# Fitting a minibinder to an acidic surface of RNA polymerase alpha

A protein surface that mixes exposed hydrophobic groups with acidic side chains poses an awkward problem. A binder gains from covering the greasy parts, but risks stripping water from nearby carboxylates without offering them new partners. The site considered here, on DNA-directed RNA polymerase subunit alpha from Blastopirellula, was such a surface, with a phenylalanine and a valine set among glutamates and an aspartate.

Target sequence: MTRIPLNAAAQESESLMSKLEMSTAEIGLTVRTTNCLEERGIFTVRDLLNCTRADLLSISNFGEKTLEEVYASLESIGFYRKARQAMAV

Starting minibinder, 88 residues: SKEEVEEVKREMLEEFAEQLSKLKAAPDNLPLAKFYYKEALIVVAKKLIEIRRVGGKITPEDLELRRELVSEAGDVFDEIEAAHAAAQ

A model of the two together, with the target as the first chain:
């Protein structure tokens, strides 16, 4: 073992931070869903996480099923919308 | 800077054209065509994000350009998809 374990938390945090800059087009959303988001200027995971549920549901052609798709994709890469929002308080 | 933003936009058009060319070259393989279609869209999205990273802003004109490129790639993919459906 030659590496200095800066610590697992620092490496995990850096990995999650790099995922914030991922395009919403890269996280497994349908082309339709991605286009809806990008037309509103929502391009990155960071942009998406800054949106409330109400923000997203206000998007044209973006209903509850589409919202569930978005949350599932975020969870697949480590971001739990509902739990994280509640825990941030 | 303004010059960095213009370079990013130039790169966007070049890389989009490359992916679009690959899409057009894959009419007989629907999964591969879908892959290149998505790659073309991802290139545009990533370059628009890069505009913000170099200190610019994504303008309404940039969103219109995005819409045009997305439509162009979509038209090509739709033709490929329709051709596959007709062969069944």
């Amino acid at each position: 073992m030659t590496r200095i374990p800066l610590n697992a938390a620092a490496q995990e945090s850096e990995s999650l931070m790099s995922k914030l800059e991922m395009s919403t087009a890269e996280i497994g959303l349908t082309v339709r869903t991605t286009n809806c988001l990008e037309e509103r200027g929502i391009f990155t995971v960071r942009d998406l996480l800054n949106c409330t549920r109400a923000d997203l549901l206000s998007i044209s052609n973006f209903g509850e099923k589409t919202l569930e798709e978005v949350y599932a994709s975020l969870e697949s890469i480590g971001f739990y919308r509902k739990a994280r929002q509640a825990m941030a308080v | 800077s303004k010059e960095e933003v213009e370079e990013v936009k130039r790169e966007m058009l070049e890389e989009f054209a490359e992916q679009l060319s690959k899409l057009k070259a894959a009419p007989d393989n629907l999964p591969l065509a879908k892959f290149y279609y998505k790659e073309a869209l991802i290139v545009v999205a990533k370059k628009l994000i890069e505009i913000r990273r170099v200190g610019g802003k994504i303008t309404p004109e940039d969103l219109e350009l995005r819409r045009e490129l997305v439509s162009e790639a979509g038209d090509v993919f739709d033709e490929i998809e329709a051709a596959h459906a007709a062969a069944q």

All structures and binding effects below were predicted rather than measured, and may be mistaken.

In the starting model, the binder's second helix ran across the target from Val31 and Glu26 to Phe43 and Asp47. The following loop and third helix also met target Phe43, and that helix reached Asn35, Glu38 and Glu39. Each variant was made from the best design so far, the incumbent, and compared with it.

## Around target Phe43

L48D, in the second helix, ranked far lower than the starting design. Binder Leu48 had rested against target Phe43, and with aspartate there the complex could not be modelled reliably. A charged group probably paid heavily for losing water beside a nonpolar ring.

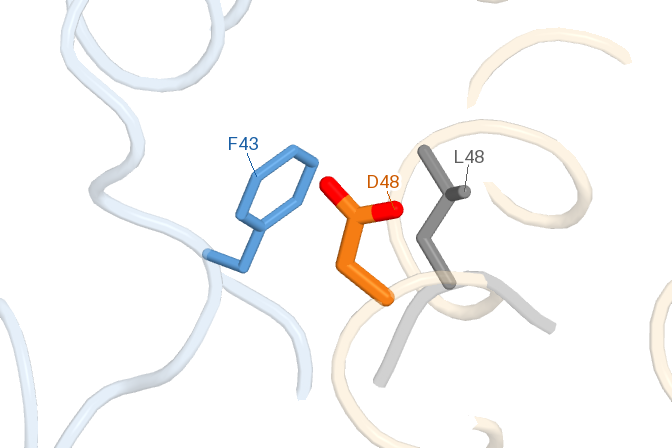
L48D beside target Phe43, with the old side chain in gray, the new one in orange and target residues in blue. Only one of the repeated predictions is pictured each time, with dashes for its possible hydrogen bonds; the description keeps to bonds found in a majority of the models.

The double replacement I49Y/R66H underperformed badly in silico. Binder Ile49, in the second helix, had touched target Ser23, Phe43 and Thr44. Arg66, in the third, had lain against target Glu38 and Phe43, hydrogen-bonded to Asn35 and formed salt bridges with Glu38 and Glu39. No dependable arrangement emerged, and the loss could not be assigned to either replacement alone.

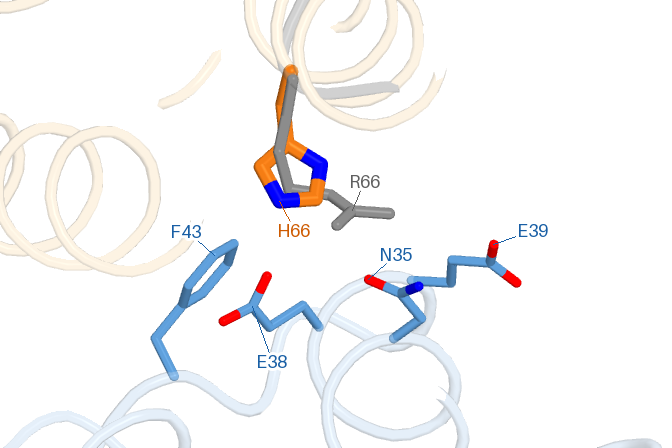
R66H with target Asn35, Glu38, Glu39 and Phe43.

## Beside target Glu26

With I42R, in the second helix, predicted affinity was higher, and this variant became the incumbent. Binder Ile42 had leaned on target Glu26, whereas the arginine found no lasting partner. Elsewhere, binder Leu63 gained contact with target Gly41, and binder Lys46 lost its salt bridge to Glu26. Extra positive charge may have suited the acidic surface, but the contacts did not explain the gain.

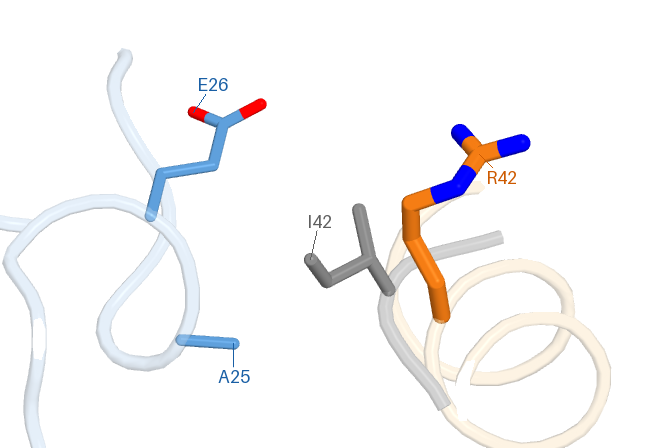
I42R near target Ala25 and Glu26.

## The acids flanking the ring

R66K ranked far below the new incumbent. In that design, binder Arg66 still lay against target Phe43, hydrogen-bonded to Asn35 and paired with Glu38; the lysine variant had no trustworthy placement. Lysine kept the charge, so the loss suggested a need for arginine's flat guanidinium group, which can donate hydrogen bonds in several directions.

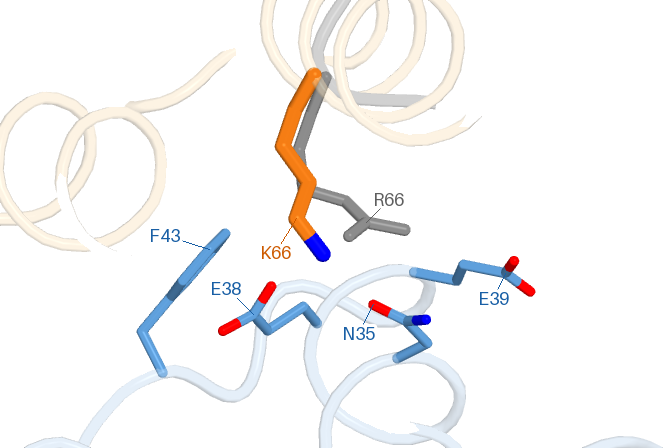
R66K among target Asn35, Glu38, Glu39 and Phe43.

Predicted affinity fell sharply with R52M. Binder Arg52, late in the second helix, had formed a salt bridge with target Asp47. Methionine offered a long, flexible chain but no charge, which plausibly explained why the binder no longer settled convincingly on the target.

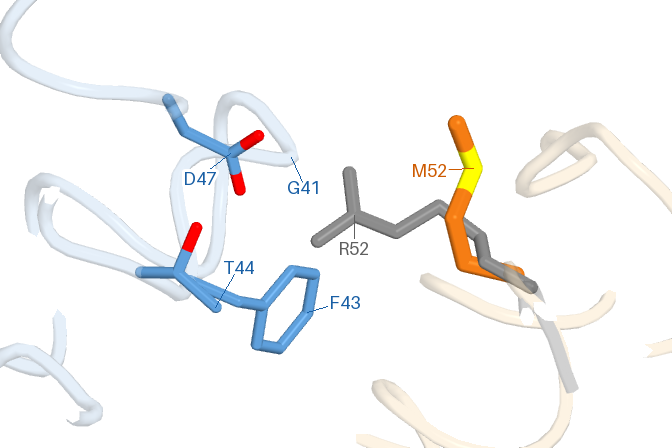
R52M with target Gly41, Phe43, Thr44 and Asp47.

R52W also ranked much lower. Tryptophan has a flat surface and a hydrogen bond donor, yet it could not reproduce the ion pair with target Asp47, and the modelled complex was unreliable. Bulk was apparently no substitute for charge.

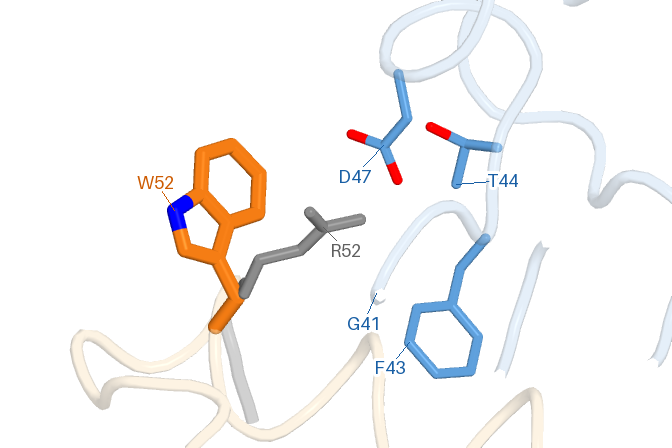
R52W near target Gly41, Phe43, Thr44 and Asp47.

In the third helix, R66Y underperformed by a wide margin in silico, leaving no credible binding mode. Tyrosine might in principle have met target Phe43 ring to ring, but it lacked the charge to pair with Glu38 and probably the flexibility to reach Asn35 as arginine had.

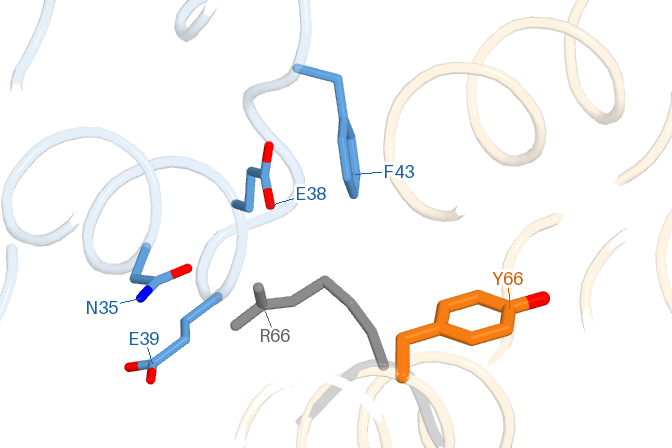
R66Y alongside target Asn35, Glu38, Glu39 and Phe43.

## Nonpolar contacts at target Val31 and Phe43

Y37M/L48Y, both in the second helix, ranked lower than the incumbent. Binder Tyr37 had only grazed target Val31, while Leu48 had sat against Phe43. The variant's placement was too uncertain to interpret. Tyrosine may have crowded the target's ring, though neither replacement was tested alone.

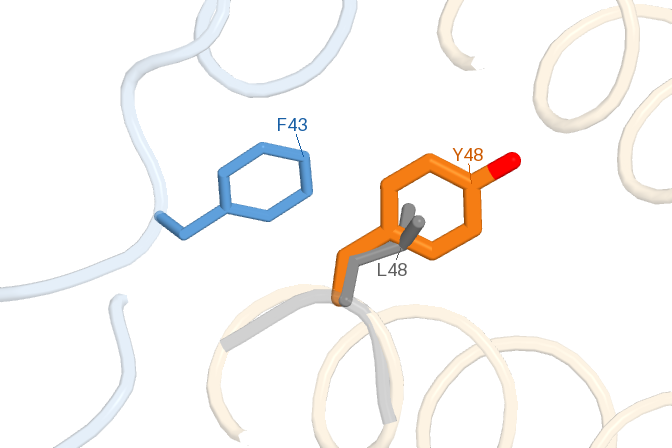
L48Y next to target Phe43.

L63S, in the third helix, lowered predicted affinity. Binder Leu63 had covered target Gly41 and Phe43, and the small, polar serine kept no stable contact. Other binder residues gained ground: Leu41 met target Val31, while Lys46 and Arg67 formed salt bridges with target Glu26 and Glu39, respectively. These additions seemingly could not repay the lost nonpolar cover.

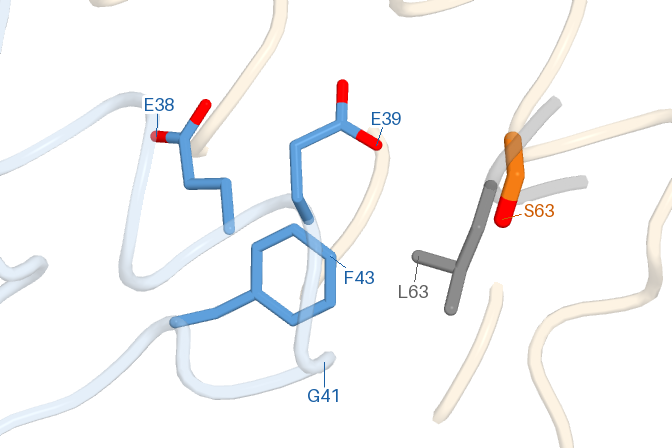
L63S with target Glu38, Glu39, Gly41 and Phe43.

## Between target Ser23, Phe43 and Thr44

I49H ranked far lower. In the incumbent, binder Ile49 nestled against target Phe43 and Thr44, but with histidine no clear docking was found. A flat, polar ring was probably a poor match for a space filled by branched hydrocarbon.

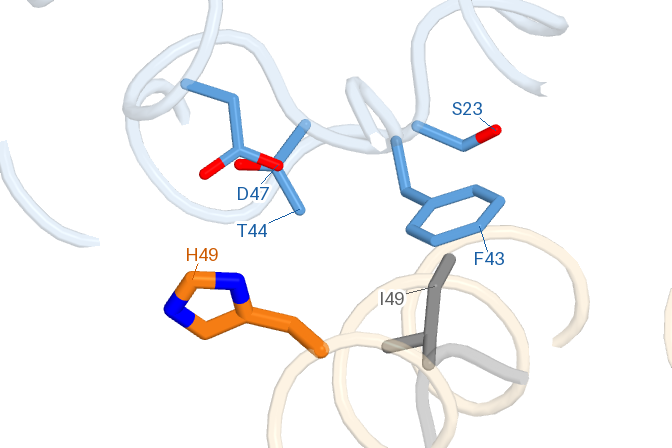
I49H near target Ser23, Phe43, Thr44 and Asp47.

For I49R, predicted affinity was again much lower, and the binder's position was poorly defined. Although the target carried many acids, the isoleucine's partners had been the uncharged Phe43 and Thr44, where a long, charged side chain was likely hard to accommodate.

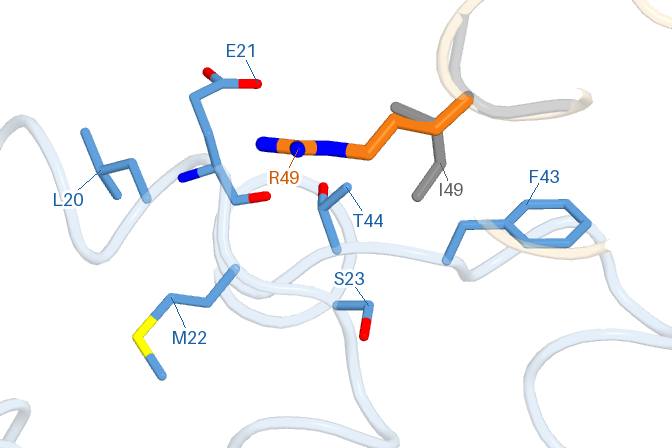
I49R with target Leu20, Glu21, Met22, Ser23, Phe43 and Thr44.

I49V heavily underperformed the incumbent in silico. Valine kept isoleucine's branching and hydrophobicity and was only one carbon smaller, yet it gave no reliable complex. That extra reach toward target Phe43 and Thr44 appeared to matter.

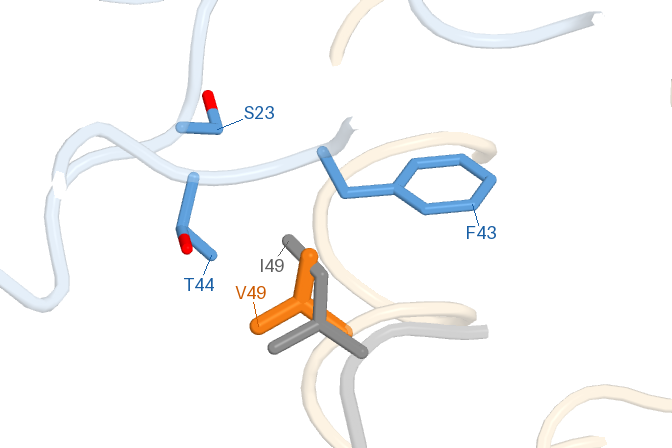
I49V beside target Ser23, Phe43 and Thr44.

I49M ranked lower, though less severely than the other replacements here. Methionine preserved the contacts with target Phe43 and Thr44 and also reached Ser23, so the contacts alone did not explain the decline. Its length may have sufficed while its flexibility made the fit more costly than isoleucine's.

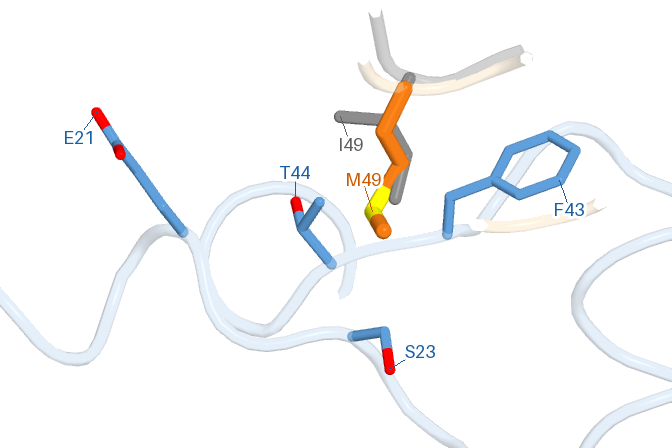
I49M among target Glu21, Ser23, Phe43 and Thr44.

## Across target Glu38, Phe43 and Asp47

Predicted affinity dropped steeply with L48A/R52N. The pair shortened a binder side chain that had touched target Phe43 and removed the charge that had paired with Asp47. Either loss could have accounted for the lack of a convincing complex.

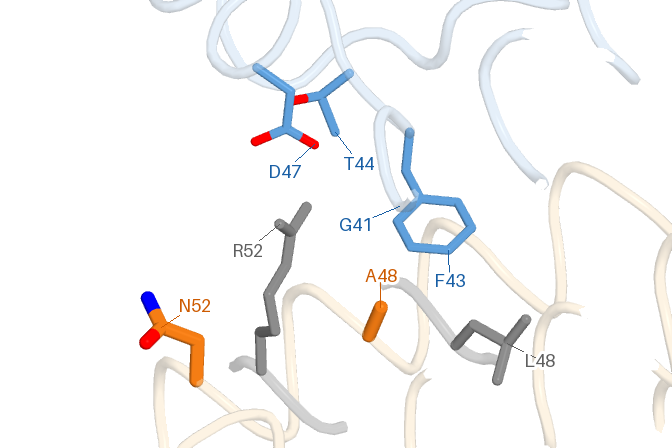
L48A/R52N with target Gly41, Phe43, Thr44 and Asp47.

A45S/L48V outperformed the incumbent in silico and was carried forward alongside I42R. Binder Ala45, in the second helix, had only brushed target Glu38 and Phe43; serine now hydrogen-bonded to Glu38, while Val48 maintained the contact with Phe43. Binder Leu41 also met target Val31, and Lys46 lay against target Glu26 and regained its salt bridge, although Leu63 lost touch with target Gly41. Giving a carboxylate a hydroxyl partner was a plausible benefit, but the credit belonged to the pair.

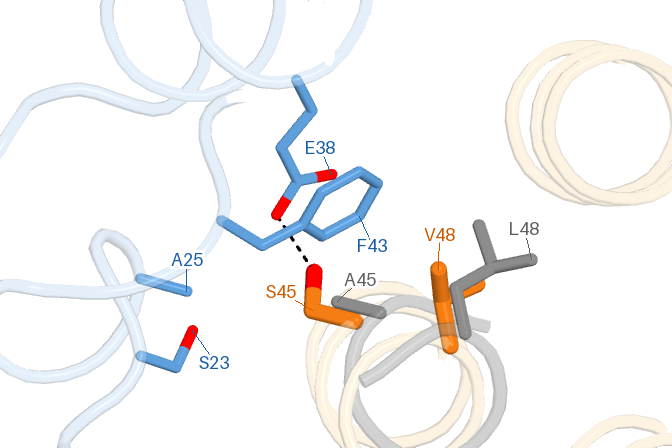
A45S/L48V with target Ser23, Ala25, Glu38 and Phe43.

On this background, R52A ranked far lower. Alanine removed the salt bridge to target Asp47, and the binder had no well-supported position. With small, flexible and aromatic neutral residues all faring poorly here, the missing ion pair was the simplest common explanation.

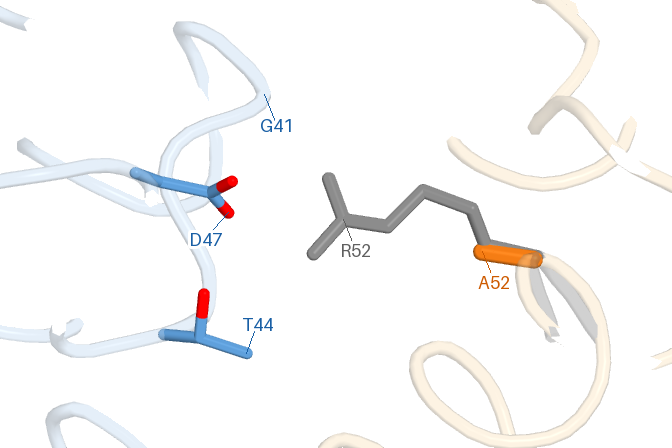
R52A near target Gly41, Thr44 and Asp47.

V48M left predicted affinity about the same, so the incumbent kept Val48. Methionine lay against target Phe43 as valine had, while binder Lys46 lost its close packing with target Glu26. Position 48 seemed more tolerant of different aliphatic shapes than its neighbour, position 49.

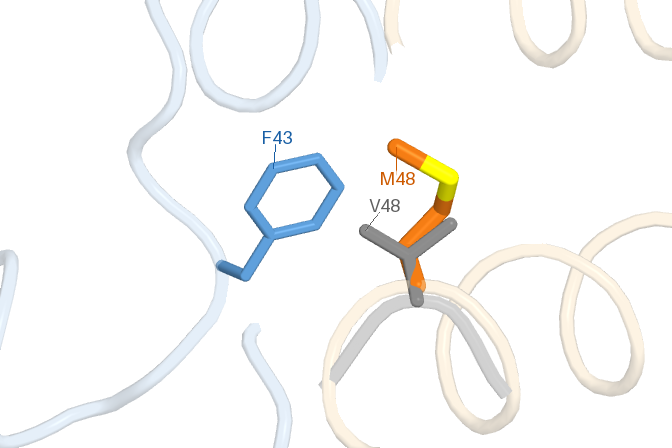
V48M beside target Phe43.

## The edge from target Ala25 to Val31

R42I ranked higher and became the incumbent, restoring the starting residue. Binder Arg42 had merely skimmed target Ala25, whereas isoleucine settled against both Ala25 and Glu26. Binder Ser45 gained a hydrogen bond to target Ser23, and Lys46 lost its packing against Glu26 but kept the salt bridge. Because arginine had ranked higher before A45S/L48V, the preference at position 42 apparently depended on its neighbours, perhaps through how the helix sat on the target.

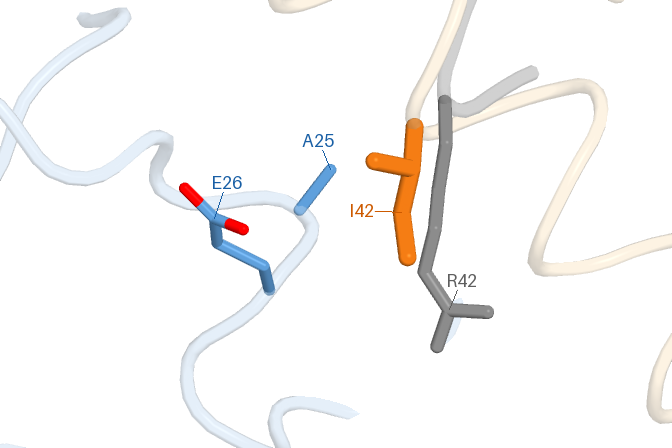
R42I with target Ala25 and Glu26.

K38L, in the second helix, ranked about level with the incumbent and was not retained. Binder Lys38 had made only glancing contact with target Leu29 and Val31, and leucine scarcely reached Val31. The position was probably too peripheral for added hydrophobicity to count.

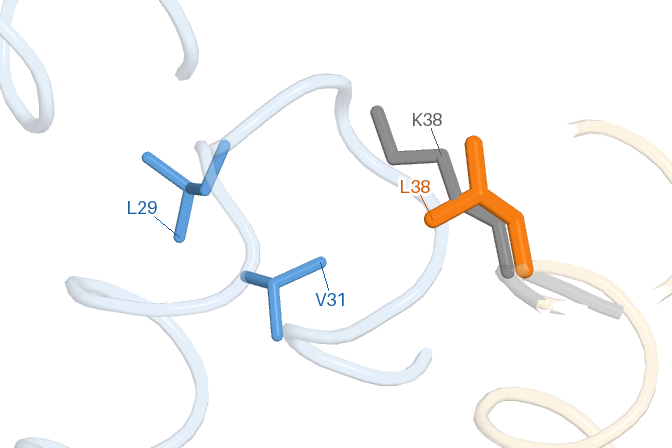
K38L near target Leu29 and Val31.

## The interface as a whole

The best design overall was the incumbent produced by R42I. Since the two accepted replacements at position 42 cancelled out, it differed from the start only by A45S/L48V. It ranked far higher than the starting design, and its interface was predicted with confidence.

Final sequence: SKEEVEEVKREMLEEFAEQLSKLKAAPDNLPLAKFYYKEALIVVSKKVIEIRRVGGKITPEDLELRRELVSEAGDVFDEIEAAHAAAQ

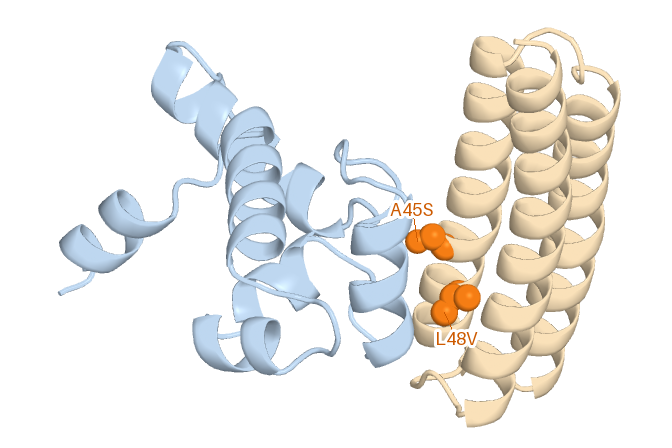
The whole final complex, with the target in pale blue, the binder in pale orange and the side chains that differ from the start as orange spheres.

The predictions favored a binder that surrounded target Phe43 with aliphatic side chains at positions 48, 49, 58 and 63. Binder Ile49 outranked every alternative tried, and Leu63 outranked serine. Position 48 accepted valine or methionine about equally, while the loop residue Ile58 was never varied.

Around that nonpolar centre, the models favored specific polar partners: binder Arg52 for target Asp47, and binder Arg66 for target Asn35 and Glu38. Binder Ser45, introduced together with Val48, supplied a small hydroxyl to target Ser23 and Glu38. Toward the edge, binder Tyr37 and Leu41 covered target Val31, Lys46 paired with target Glu26, and Ile42 was preferred against target Ala25 and Glu26 once Ser45 and Val48 were present.

The predictions argued against aspartate at position 48, a shorter or polar side chain at 49 or 63, and neutral residues in place of Arg52 or Arg66. Even conservative replacements such as I49V and R66K carried large predicted costs, suggesting that this surface called for the proper shape as well as the proper charge or hydrophobicity.